Researcher: The target is methylated-DNA--[protein]-cysteine S-methyltransferase from Alcaligenaceae: MAIFLRTRDELAEYFDGTRQMFSVPLLLEGSAFQKKVWRALLDIPYGEYVSYGDIAVAVGMQRKHARPVGTAVGQNPITIIVPCHRVLAGSGRLNGYTGGLDRKLALLQREGFDLH

The starting nanobody, numbered sequentially, is: QVQLVESGGGSVQAGGSLRLSCAASGRTISTHNMAWFRQAPGKERENVAVIRWIAGRTYYAESVKGRFTISRDNAKNTVYLQMNSLKPEDTAVYYCAAEDRPGGGEFTVNSDAYWGQGTQVTVSS

Modeller: Every structure and effect on binding here is computed from a model's assessment of the interface, not measured.

Researcher: Ala55→Ser in the nanobody's CDR2, with Gly103→Ser in CDR3, would impair predicted recognition. True?

Modeller: True, recognition is predicted to suffer, so we keep the starting design. Ala55 rests against target Asp54, while Gly103 grazes target Met21, Leu42 and Asp43. Both edits add a hydroxyl, but the variant has no reliable placement to show what either does.

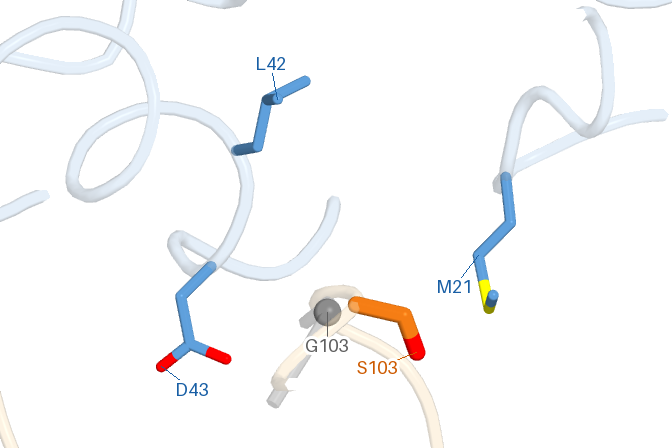
Gly103→Ser, with the old residue gray, the new orange, and target Met21, Leu42 and Asp43 blue. Dashes in these pictures mark polar contacts in a single prediction; the text goes by what most predictions agree on, which may be fewer bonds.

Researcher: What happens to binding with Trp53→Gln and Arg57→Lys, both in CDR2?

Modeller: It is predicted to fall, with no dependable new contacts. Trp53 lies against target Ala40 and Ala58 and hydrogen-bonds to Asp43. Arg57 forms a salt bridge with target Glu48 and bonds to Tyr49's backbone. Glutamine lacks the aromatic surface and lysine has fewer hydrogen-bond donors, so either could be responsible.

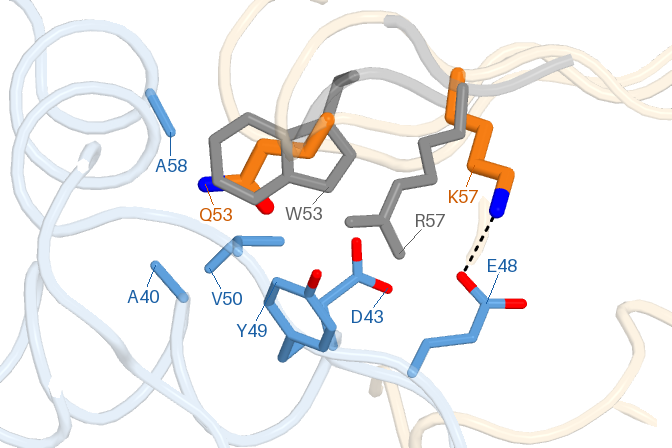
Trp53→Gln and Arg57→Lys beside target Ala40, Asp43, Glu48, Tyr49 and Ala58.

Researcher: Do Thr31→Ala in CDR1, plus Trp53→Phe and Ile54→Val in CDR2, weaken or strengthen binding?

Modeller: They strengthen predicted binding, and this becomes the working design. Ala31 gives up a faint touch on target Ala58. Phe53 still meets target Ala40 and Ala58, and leans on Asp43 instead of hydrogen-bonding to it. Val54 keeps target Ala40 and Val50 but leaves Asp43. Smaller hydrophobic side chains may fit this patch better, though the three edits share the credit.

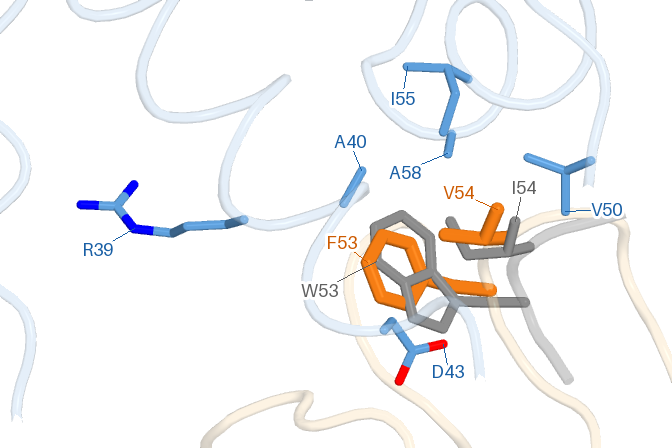
Trp53→Phe and Ile54→Val near target Ala40, Asp43, Val50 and Ala58.

Researcher: Your verdict on Asn33→Arg in CDR1 with Gly104→Ile in CDR3: tighter, looser or the same?

Modeller: Far looser in the prediction, with no credible docking. Asn33 hydrogen-bonds to target Asp43, and Gly104 bonds backbone to backbone with target Leu42. Arginine's charge should suit aspartate, so added bulk at either position is a plausible problem.

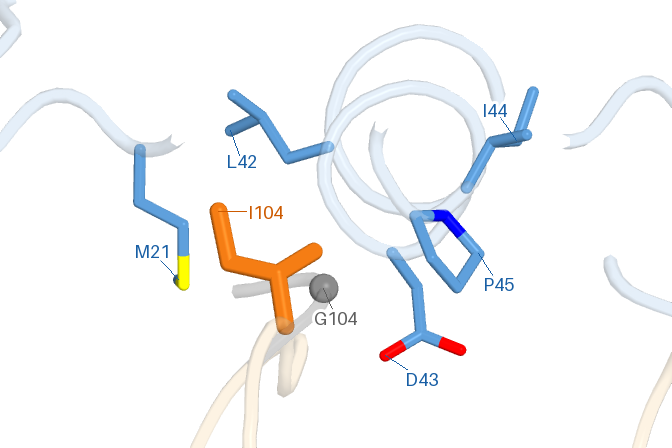
Gly104→Ile laid onto the earlier pose, beside target Met21, Leu42 and Asp43.

Researcher: Does the variant with Phe53→Trp and Ala55→Gly lose predicted affinity?

Modeller: Yes, the computed loss is large, and its placement is uncertain. Tryptophan may crowd the spot where Phe53 meets target Ala40, Asp43 and Ala58, while glycine removes the methyl group that Ala55 now sets against target Val50 and Asp54.

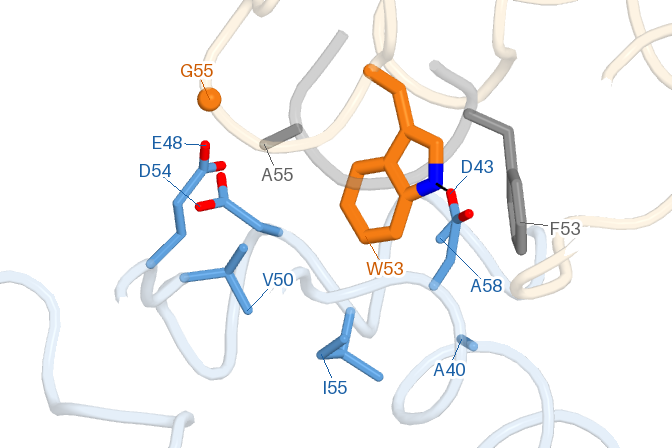
Phe53→Trp and Ala55→Gly with target Ala40, Asp43, Val50, Asp54 and Ala58.

Researcher: With Phe53→Thr and Ala55→His, would you call the binder stronger or weaker?

Modeller: Much weaker, as modelled, without a trustworthy arrangement. The same contacts are at stake, with the size changes reversed. Threonine probably covers less of the target's alanines than the ring does, and histidine may be too large beside target Val50 and Asp54.

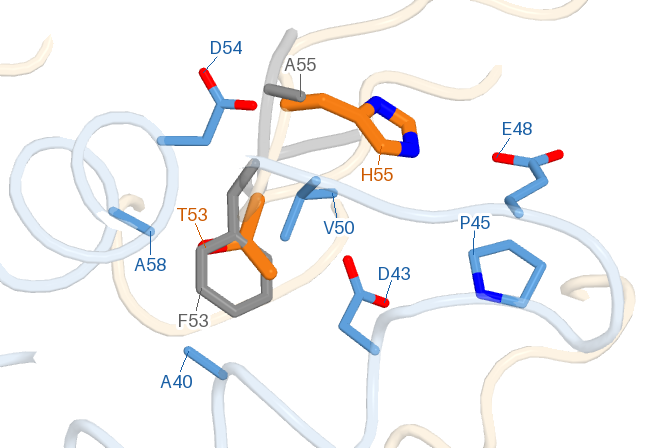
Phe53→Thr and Ala55→His near target Ala40, Val50, Asp54 and Ala58.

Researcher: Val54→Ile with Gly104→Tyr would impair predicted recognition. True?

Modeller: True, the model expects severe impairment and cannot settle on a complex. Isoleucine adds bulk where Val54 meets target Ala40 and Val50. Tyrosine may prevent the backbone shape that lets Gly104 bond to target Leu42, since glycine allows turns that other residues resist.

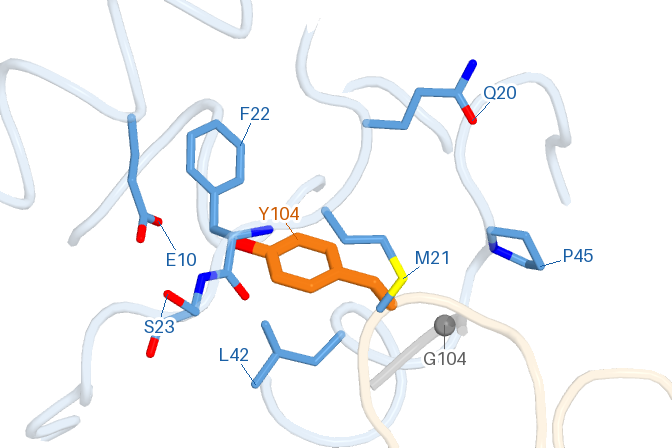
Gly104→Tyr overlaid on the earlier pose, with target Met21, Leu42 and Pro45.

Researcher: What happens to binding with Asp100→Glu and Gly103→Thr in CDR3?

Modeller: It is predicted to rise, and both edits join the working design. Asp100 has no stable contact, whereas Glu100 hydrogen-bonds through its backbone to target Arg39. Thr103 still brushes target Met21 and Leu42, but no longer Asp43. Elsewhere, the nanobody's Ala31 gains a backbone bond to target Arg39, and its Val54 reaches target Asp43 and Ala58. That suggests the loops settle differently, more than either new side chain gripping the target.

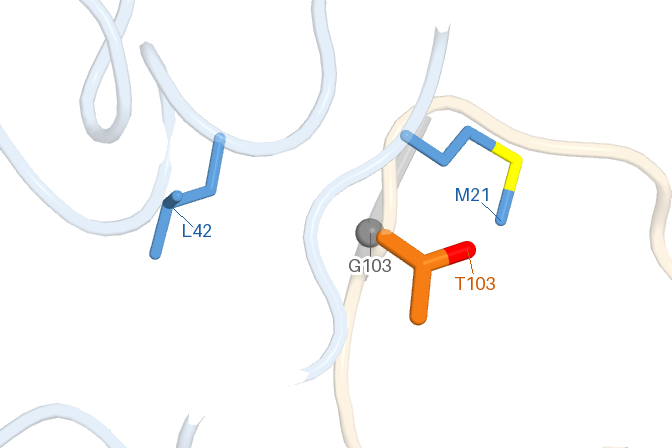
Gly103→Thr beside target Met21 and Leu42.

Researcher: Do Asn33→Ser in CDR1 and Glu106→Pro in CDR3 weaken or strengthen binding?

Modeller: They strengthen it in the model, and both are carried forward. The smaller Ser33 preserves the hydrogen bond to target Asp43. Pro106 lies against target Met21, whereas Glu106 has no lasting partner; its nonpolar ring may suit methionine and stiffen the loop. In CDR2, Arg52 also settles against target Asp43 and Pro45, and Val54's backbone bonds to that aspartate.

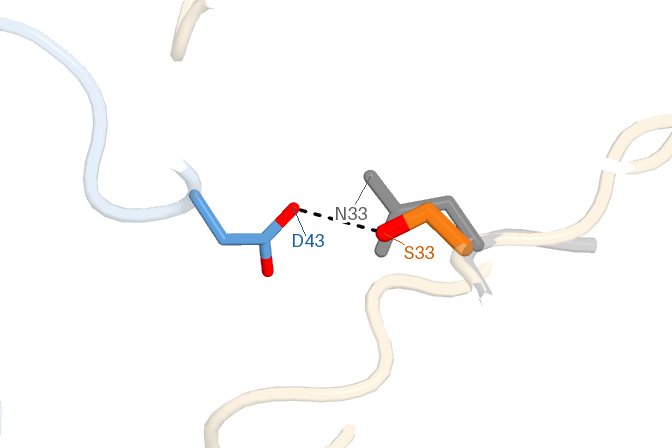
Asn33→Ser beside target Asp43.

Researcher: Your verdict on Ala31→Asp with Pro102→Asp in CDR3: tighter, looser or the same?

Modeller: Far looser, by prediction. Asp31 keeps the backbone bond to target Arg39 and adds a salt bridge. But Pro102 fits against target Arg39, Leu42 and Asp43, while Asp102 retains only Asp43, putting two negative charges together. Nanobody Arg52 loses target Pro45 and its bond to Asp43's backbone, and nanobody Glu100 loses its bond to target Arg39. Repulsion and lost packing plausibly outweigh the new bridge.

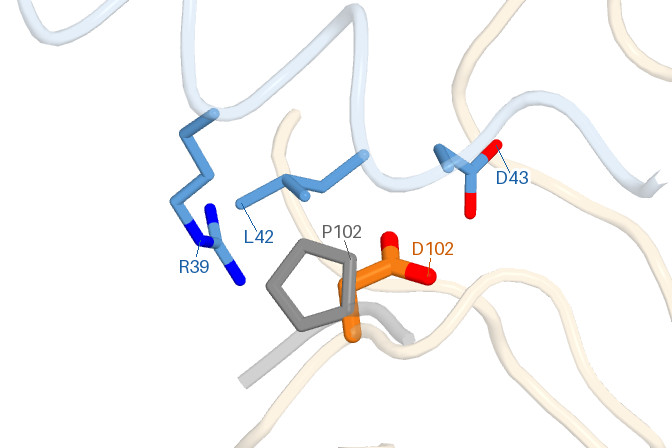
Pro102→Asp with target Arg39, Leu42 and Asp43.

Researcher: Does the variant with Ala31→Thr and Val54→Ile lose predicted affinity?

Modeller: Yes, computed affinity drops. Thr31 keeps the backbone bond to target Arg39. Ile54 retains target Ala40, Asp43, Val50 and Ile55, but loses Ala58 and the backbone bond to Asp43. One extra carbon may be enough to shift CDR2.

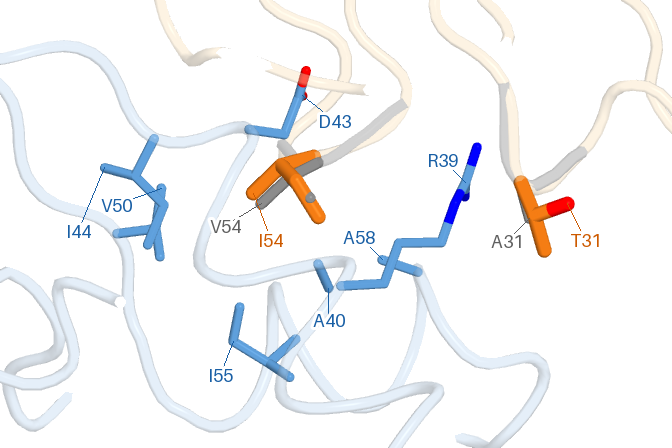
Ala31→Thr and Val54→Ile near target Arg39, Ala40, Asp43, Val50 and Ala58.

Researcher: With Ser33→Asn and Val54→Ile, would the binder be stronger or weaker?

Modeller: Much weaker, the model predicts. Asn33 still bonds to target Asp43, and Ile54 loses the same contacts as in the previous round. Nanobody Ala31 and Glu100 also lose their bonds to target Arg39, and nanobody Arg52 its close fit against target Asp43. The two larger side chains together may displace the neighbouring loops.

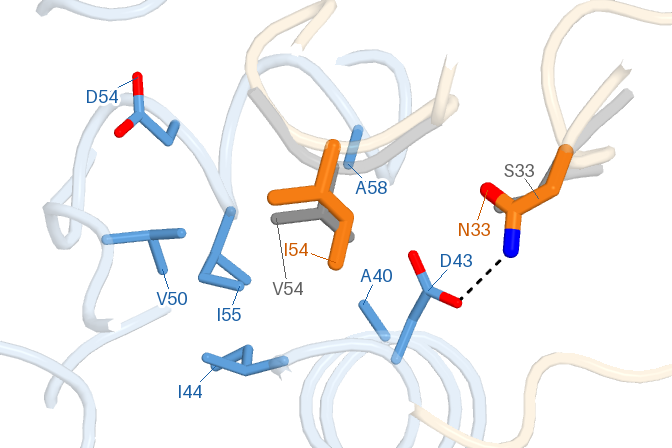
Ser33→Asn and Val54→Ile with target Ala40, Asp43, Val50, Ile55 and Ala58.

Researcher: Tyr59→Asn in CDR2 with Pro102→Phe would impair predicted recognition. True?

Modeller: True, predicted recognition falls sharply, leaving no convincing complex. Tyr59 lies against target Glu48 and hydrogen-bonds to it, and asparagine may be too short to reach. Phenylalanine replaces proline's compact, rigid ring beside target Arg39, Leu42 and Asp43, where it may not fit.

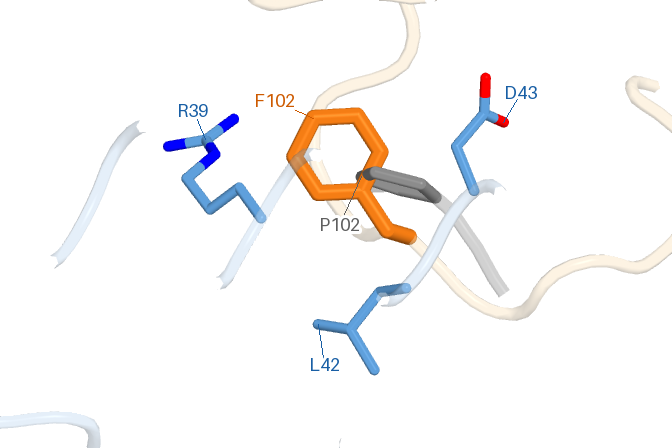
Pro102→Phe beside target Arg39, Leu42 and Asp43.

Researcher: What happens to binding with Ala31→Leu and Glu100→Tyr?

Modeller: It is expected to drop steeply, and the new contacts are unresolved. Both existing residues bond to target Arg39 through backbone atoms that the replacements also have, so those contacts alone don't explain the loss.

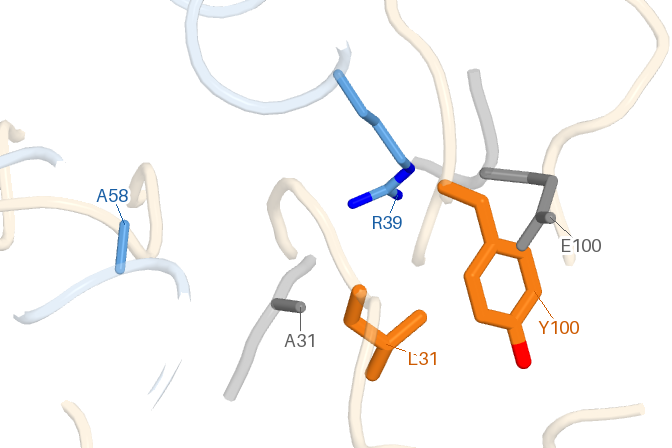
Ala31→Leu and Glu100→Tyr laid onto the earlier pose, with target Arg39 and Ala58.

Researcher: Do Val54→Leu, Pro102→Ala and Gly104→Arg weaken or strengthen binding?

Modeller: They greatly weaken predicted binding, and no reliable docking emerges. Leucine may fit poorly in Val54's place among target Ala40, Val50, Ile55 and Ala58. Alanine offers target Arg39, Leu42 and Asp43 less surface than proline, and arginine may disturb Gly104's backbone bond to target Leu42. This round cannot separate those effects.

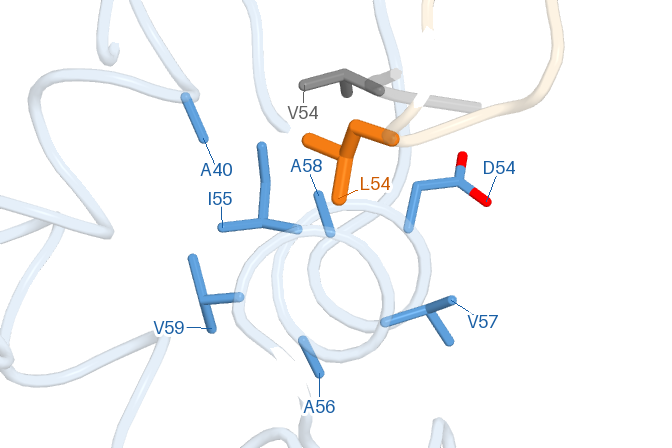
Val54→Leu overlaid on the earlier pose, near target Ala40, Ile55 and Ala58.

Researcher: Which design comes out best overall?

Modeller: The working design carrying Thr31→Ala, Asn33→Ser, Trp53→Phe, Ile54→Val, Asp100→Glu, Gly103→Thr and Glu106→Pro. It is predicted to bind far better than the start, with moderate confidence in its interface: QVQLVESGGGSVQAGGSLRLSCAASGRTISAHSMAWFRQAPGKERENVAVIRFVAGRTYYAESVKGRFTISRDNAKNTVYLQMNSLKPEDTAVYYCAAEERPTGGPFTVNSDAYWGQGTQVTVSS

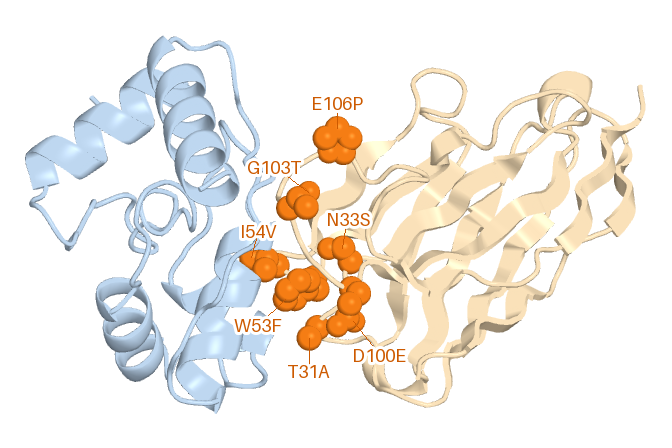
The final complex, with the target pale blue, the nanobody pale orange and side chains changed from the start as orange spheres.

Researcher: What does this target want from a binder?

Modeller: The predictions favor compact hydrophobic packing from CDR2: Phe53 and Val54 on the patch around target Ala40, Val50 and Ala58, with a small Ala55 alongside. Target Asp43 takes a hydrogen bond from the small, polar Ser33 and a salt bridge from Arg52, while target Glu48 pairs with the positive Arg57 and with Tyr59. The backbones of nanobody Ala31 and Glu100 hold target Arg39. In CDR3, Pro102 and Gly104 meet target Leu42, and Pro106 covers target Met21.

The predictions disfavor extra bulk at nanobody positions 31, 33, 54 and 104, and replacing Pro102, including with an acid beside target Asp43. Because every round combines edits, these preferences for individual positions remain inferences.